# Reading the interface between a minibinder and a UspA domain

The starting design is a 75-residue minibinder that lays a strand and a helix against its target, a bacterial UspA domain protein.

Target sequence: MKILVGYERSKEGKHVMDIAIKHAKAWDGKIFLATSLFGGVEMEKDELEKAEKILKEAKETLDAEGIECETHVLVRGLEPGEDLVSFAKEKEVDEIIIGVKSKSKVGKLLFGSNAQFVILNAPCPVMTVKKQ

Starting binder sequence: GLEELREKLKEVLEKYPAFRDIEKEGNKLKIEYEDSKGKENYFSIEVDGNIVKVTKPTDETQELIQSILRVLAKQ

Co-folded model of the target and the binder:
Amino acid sequence: MKILVGYERSKEGKHVMDIAIKHAKAWDGKIFLATSLFGGVEMEKDELEKAEKILKEAKETLDAEGIECETHVLVRGLEPGEDLVSFAKEKEVDEIIIGVKSKSKVGKLLFGSNAQFVILNAPCPVMTVKKQ
Amino acid sequence: GLEELREKLKEVLEKYPAFRDIEKEGNKLKIEYEDSKGKENYFSIEVDGNIVKVTKPTDETQELIQSILRVLAKQ
Repeated sequence: MKILVGYERSKEGKHVMDIAIKHAKAWDGKIFLATSLFGGVEMEKDELEKAEKILKEAKETLDAEGIECETHVLVRGLEPGEDLVSFAKEKEVDEIIIGVKSKSKVGKLLFGSNAQFVILNAPCPVMTVKKQ
Repeated sequence: GLEELREKLKEVLEKYPAFRDIEKEGNKLKIEYEDSKGKENYFSIEVDGNIVKVTKPTDETQELIQSILRVLAKQ
């Protein structure tokens, strides 16, 4: 089983990782940890290196759990949601796990545009993990 | 300077089979490569202080761009 985790440079990623670990252990799964650097159009000189360090640290947690893991920092000119969907197709992943924030405005439940894009366009099931 | 960066990047990028050339165009560096269809294509970078601007990035340019960014991070 192949699991794609849309990893953000935030502390909230712990809940997403906990679920990913559970699923990987349940199915002897491999995890892809991916971060999309928005568009690759404009960024700081060290932004790639910072993202790679964050993913390496997250990978160390998975290695300690005995889970096979690859890290990917994507610099492909795509919006983050598009980038994850495209990556999921390329790697033929079985599940995408992403964190979401939801807010009610005027009685409607709203997600960020990237989460919404993934939910609507993914080639596989999407597990959303609500951020506390 | 920009010419010194161009020379450094040329050395780094020559290792990639798709890479063709890197040239100055004003304050930008234009990176030419052969795409998956065998056609010549390009993308550009501009470094403005601590900010890197990239035009026309694609899946096919990802490794070239990542290599460039690693060089720039050490500047």

However plausible they look, all structures and binding effects here are computed predictions, not measurements.

The binder's fourth strand and the preceding loop pair with the target backbone: binder Asn50, Val52 and Val54 hydrogen-bond to target Lys45, Met43 and Val41, respectively. The binder's second helix runs from Asp59, on target Arg76, past Gln62 and Gln66 to Leu69 and Arg70, which meet target Leu48. Each mutant is compared with the parent, the best design so far.

## The paired strand and the binder's C-terminal end

Is the L72Y mutant predicted to improve on the parent?

Result: No, the two are roughly equal. Binder Leu72, on the second helix, only grazes target Lys45, whereas tyrosine rests against it. Binder Pro57 also gains contact with target Val41, but binder Gly49 loses its hydrogen bond to Lys45, so the changes may cancel. Leucine stays.

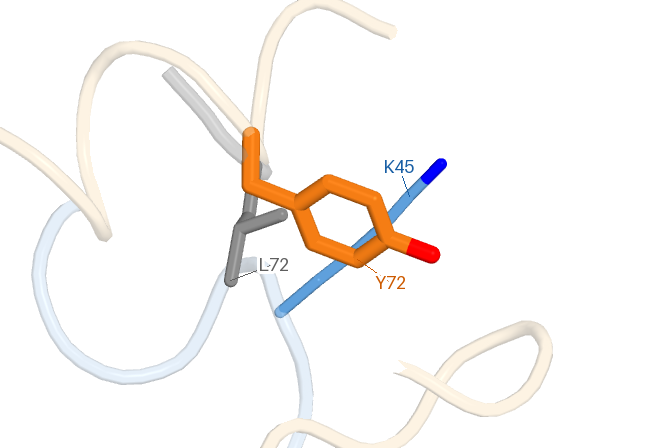
L72Y is shown with target Lys45, the old side chain in gray, the new in orange and the target in blue. These views use one predicted model apiece and draw its polar contacts as dashes; the description keeps to bonds found in a majority of the models.

What is I51A expected to do to binding?

Result: It impairs predicted binding and is set aside. Binder Ile51, on the paired strand, lies against target Glu42 and Glu44; with alanine, the binder cannot be placed reliably. A methyl group is probably too short to cover the carbon stems of those glutamates.

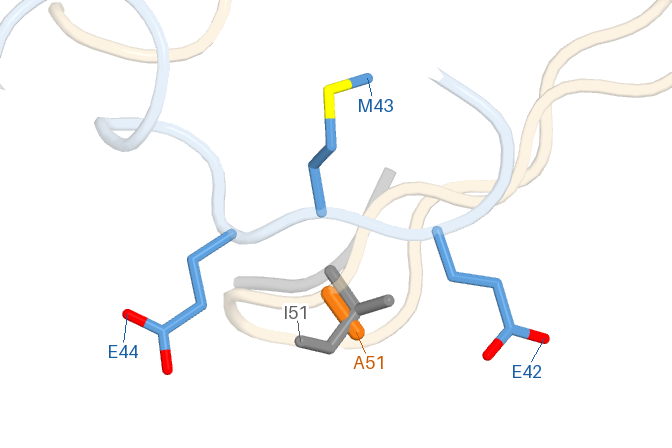
I51A is shown with target Glu42, Met43 and Glu44.

Relative to the parent, would V52Y raise or lower binding?

Result: Lower it sharply, the prediction says. Binder Val52 pairs with the backbone of target Met43 and leans on target Lys45, while the mutant has no dependable bound arrangement. The large ring may crowd the chains apart where their backbones need to meet. Valine stays.

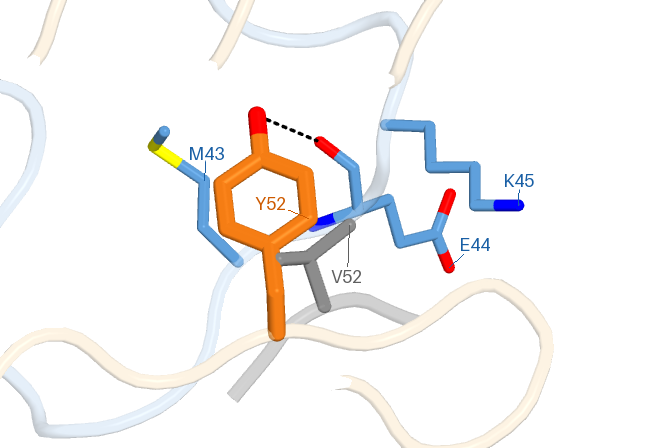
V52Y is shown with target Met43, Glu44 and Lys45.

Is Q75M predicted to be an improvement?

Result: No, it is about level and is not kept. Gln75, the binder's C-terminal residue, just brushes target Lys45, and methionine makes no lasting contact. Binder Ala73 picks up target Glu49 without evident benefit. The chain end seems to contribute little.

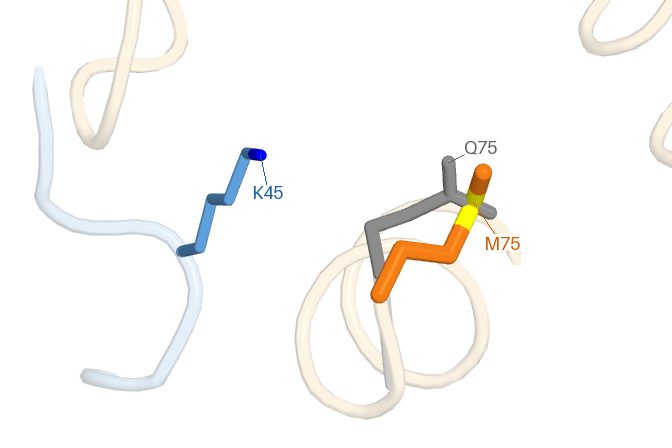
Q75M is shown with target Lys45.

What does L69R do to modelled binding?

Result: It impairs it severely, so leucine remains. Binder Leu69 reaches from the helix to target Met43 and Leu48; with arginine, no convincing complex emerges. The likely cost is placing a charge, which prefers water, against a hydrophobic patch.

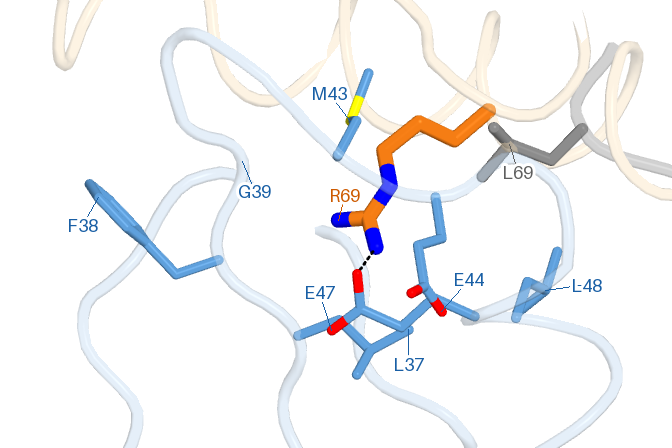
L69R is shown with target residues including Leu37, Phe38, Met43 and Leu48.

## The loops flanking the strand

Would T58S be expected to raise or lower binding?

Result: Neither, most likely, and the parent stands. In the binder loop before the helix, threonine and serine both skim target Val75 and Arg76. Threonine's extra methyl group appears to do little.

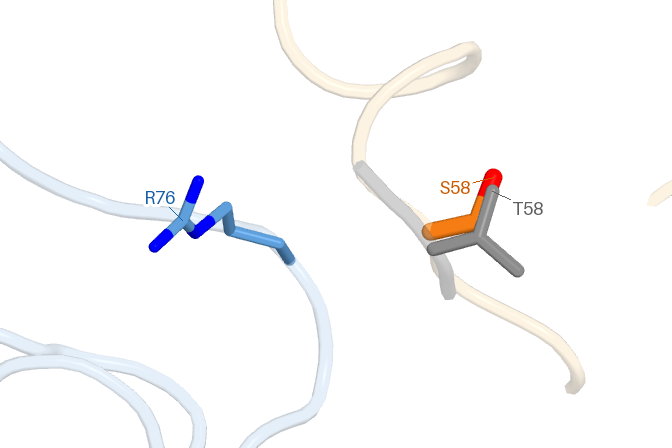
T58S is shown with target Arg76.

Does the N50K mutant improve on the parent?

Result: No, predicted binding is roughly equal, and asparagine stays. Either residue at binder position 50 hydrogen-bonds to target Lys45 backbone to backbone, which may explain the tolerance. New contacts from binder Val54 to target Gly40 and binder Ala73 to target Glu49 bring no clear gain.

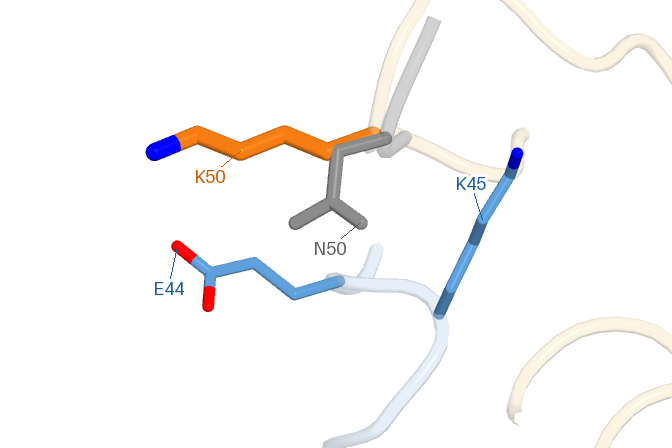
N50K is shown with target Glu44 and Lys45.

## The two ends of the helix

How is D59P expected to affect binding?

Result: It enhances predicted binding, and this mutant becomes the parent. Binder Asp59 forms a salt bridge with target Arg76 but also sits near the like charge of target Glu90. Proline gives up both charge interactions and still rests on Arg76. Binder Gln66 gains contact with target Val75, and binder Ala73 with target Glu49. Relief of repulsion may help, as may proline's rigid ring, which suits the first position of a helix.

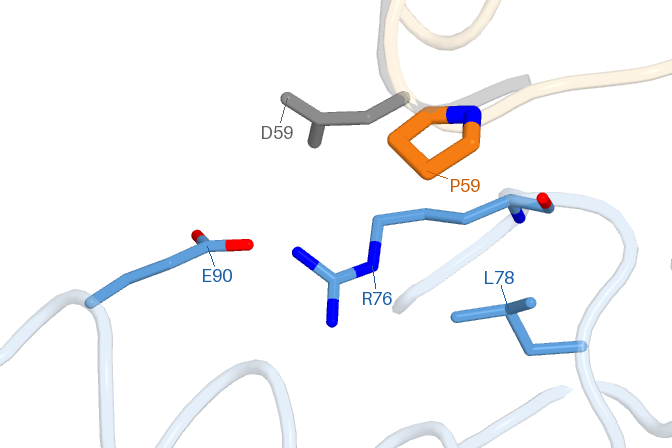
D59P is shown with target Arg76, Leu78 and Glu90.

Relative to this parent, would A73M raise or lower predicted binding?

Result: Lower it, so alanine stays. Near the helix's far end, binder Ala73 touches target Glu49. Methionine keeps that contact and reaches target Asp46, while binder Val54 settles against target Val41. Added contacts do not explain a loss, though a long nonpolar chain may be ill suited to this acidic surface.

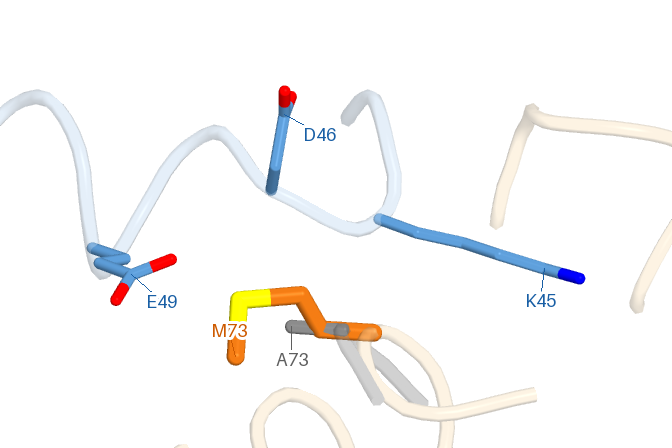
A73M is shown with target Lys45, Asp46 and Glu49.

## The binder's strands

Is E34L predicted to improve on the parent?

Result: No, it comes out about the same and is not kept. Neither glutamate nor leucine at this site on the binder's second strand stays in touch with the target, which probably explains the indifference.

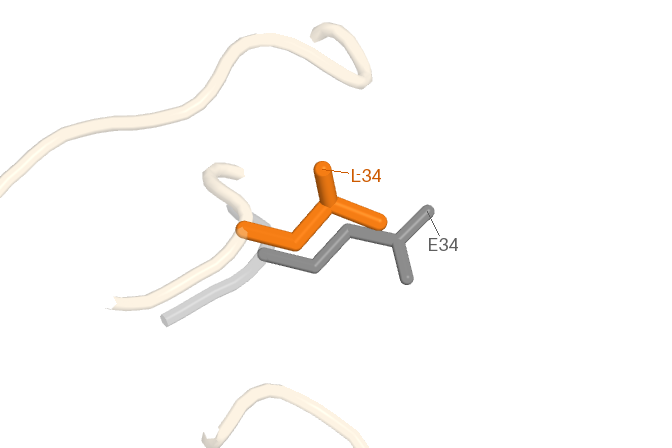
E34L is shown with no target residue near enough to draw.

What does V52Y do to binding when the parent carries Pro59?

Result: It again impairs predicted binding severely and is dropped. Valine's contacts with target Met43 and Lys45 give way to an uncertain placement of the binder. The repeat suggests a local problem of fit that the change in the helix cannot offset.

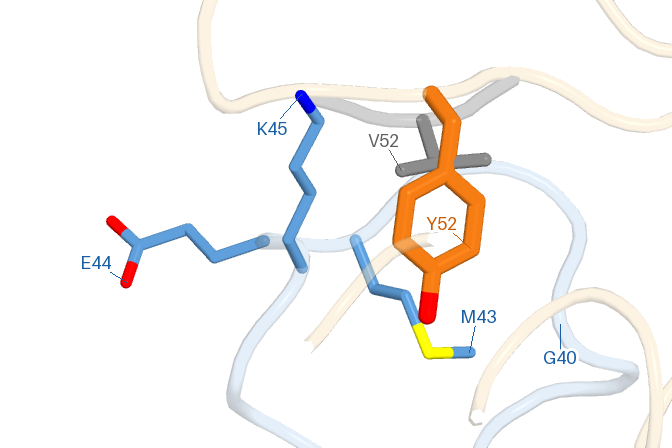
V52Y is shown with target Gly40, Met43, Glu44 and Lys45.

## Around target Arg76 and Lys45

Would P59Y be expected to raise or lower binding?

Result: Lower it, most likely, so proline stays. Tyrosine also lies against target Arg76, and binder Ala73 gains target Asp46, but binder Gln66 loses target Val75. Since tyrosine is uncharged too, proline's advantage probably involves its shape and constrained backbone.

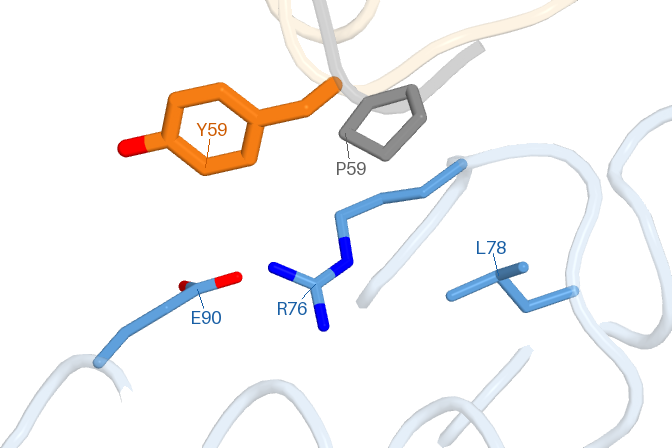
P59Y is shown with target Arg76, Leu78 and Glu90.

Is N50D predicted to be an improvement?

Result: No, it is a step backward and is discarded. The backbone bond from binder position 50 to target Lys45 survives, so the contacts offer no explanation. Because asparagine and lysine both serve here, one possibility is that a negative charge sits poorly near target Glu44.

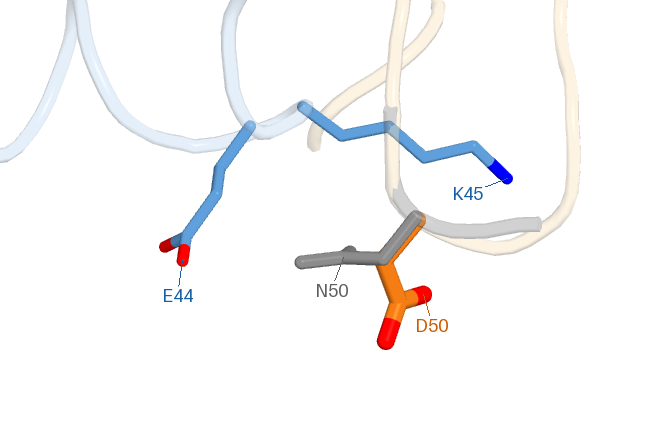
N50D is shown with target Glu44 and Lys45.

## The middle of the helix and the strand beside it

What does Q66K do to binding?

Result: It enhances predicted binding and joins D59P in the parent. Like the glutamine it replaces, binder Lys66 contacts target Leu48 and Val75 and hydrogen-bonds to the backbone of target Val73. Unchanged partners leave the gain unexplained. Lysine's longer carbon chain may fit the nonpolar pair better, or its charge may suit a site rich in acidic residues.

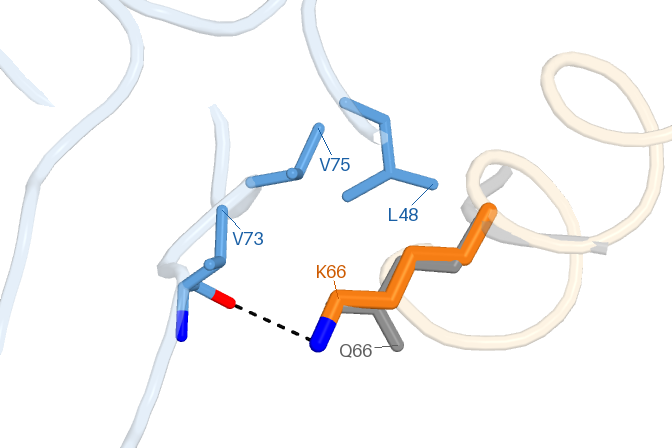
Q66K is shown with target Leu48, Val73 and Val75.

Against the new parent, would I51K raise or lower binding?

Result: Neither, by prediction, and isoleucine stays. Binder Ile51 lies across target Glu42 and Glu44, whereas lysine only brushes target Glu42 and Met43. Attraction to the glutamates may make up for the looser fit, a compensation alanine cannot offer.

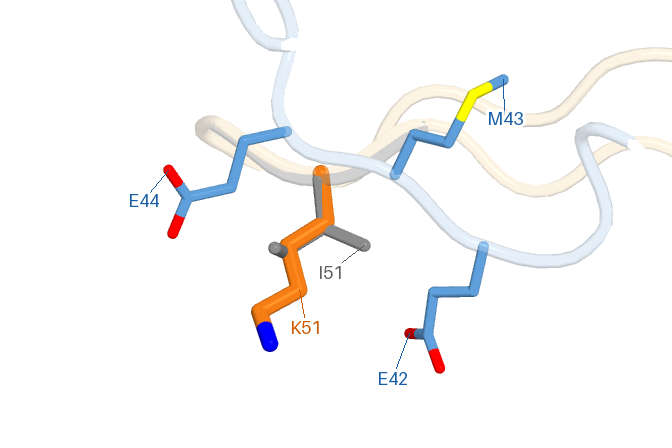
I51K is shown with target Glu42, Met43 and Glu44.

## The turn into the helix

Is the P59E mutant predicted to improve on the parent?

Result: No, it is a step backward, and proline remains. Glutamate keeps the contact with target Arg76 and adds a salt bridge to it, while binder Pro57 gains target Gly40. Like aspartate, however, it brings negative charge near target Glu90. That repulsion and the loss of proline's rigidity plausibly outweigh the bridge.

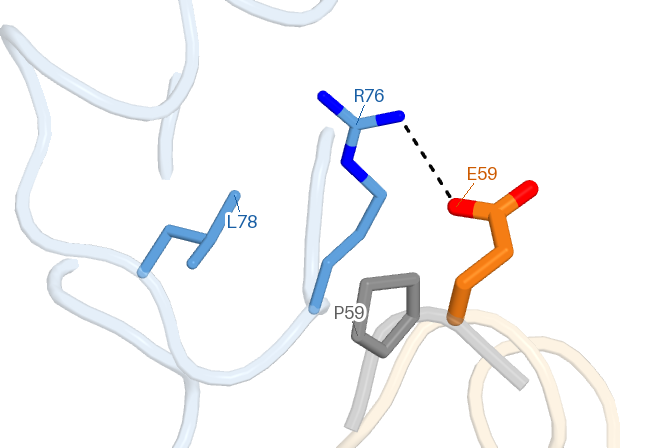
P59E is shown with target Arg76 and Leu78.

What does T58S do to binding now that proline is its neighbor?

Result: It leaves predicted binding essentially unchanged, and threonine stays. Both residues graze target Val75 and Arg76, and serine also skims target Gly77. These contacts seem too light to matter.

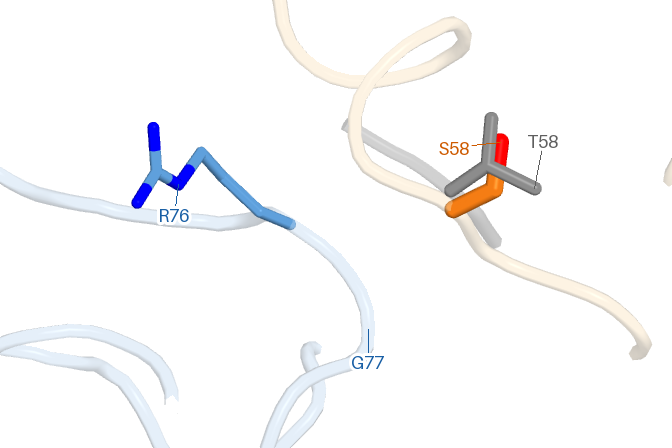
T58S is shown with target Arg76 and Gly77.

## The interface as a whole

The best design carries D59P and Q66K. It is predicted to bind far better than the starting design, with a confidently modelled interface.

Final binder sequence: GLEELREKLKEVLEKYPAFRDIEKEGNKLKIEYEDSKGKENYFSIEVDGNIVKVTKPTPETQELIKSILRVLAKQ

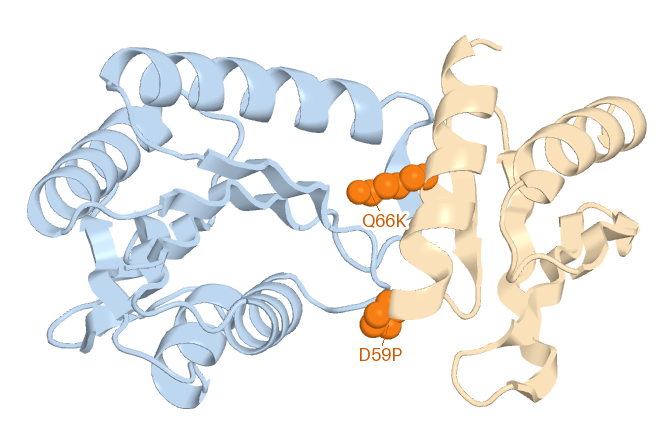
The final complex is shown with the target in pale blue, the binder in pale orange and the substituted side chains, Pro59 and Lys66, as orange spheres.

What, then, does this target want from a binder? The predictions favor backbone pairing from binder positions 50, 52 and 54 to target Lys45, Met43 and Val41. Along that stretch they prefer asparagine or lysine at 50, isoleucine or lysine at 51, and compact valine at 52.

On the binder's helix, they favor proline at 59 against target Arg76, lysine at 66 against target Leu48 and Val75, hydrophobic leucine at 69 on target Met43 and Leu48, and small alanine at 73. Binder Gln62 keeps its hydrogen bond to the backbone of target Val75, and binder Arg70 its salt bridge with target Glu52, though no mutant tests either. Binder positions 34, 58, 72 and 75 tolerate the substitutions tried.

The predictions weigh most heavily against a bulky ring at binder position 52 and a charged side chain at 69. They also disfavor an acid at 50 or 59, tyrosine at 59, alanine at 51 and methionine at 73, even where the substitution adds a contact or a salt bridge.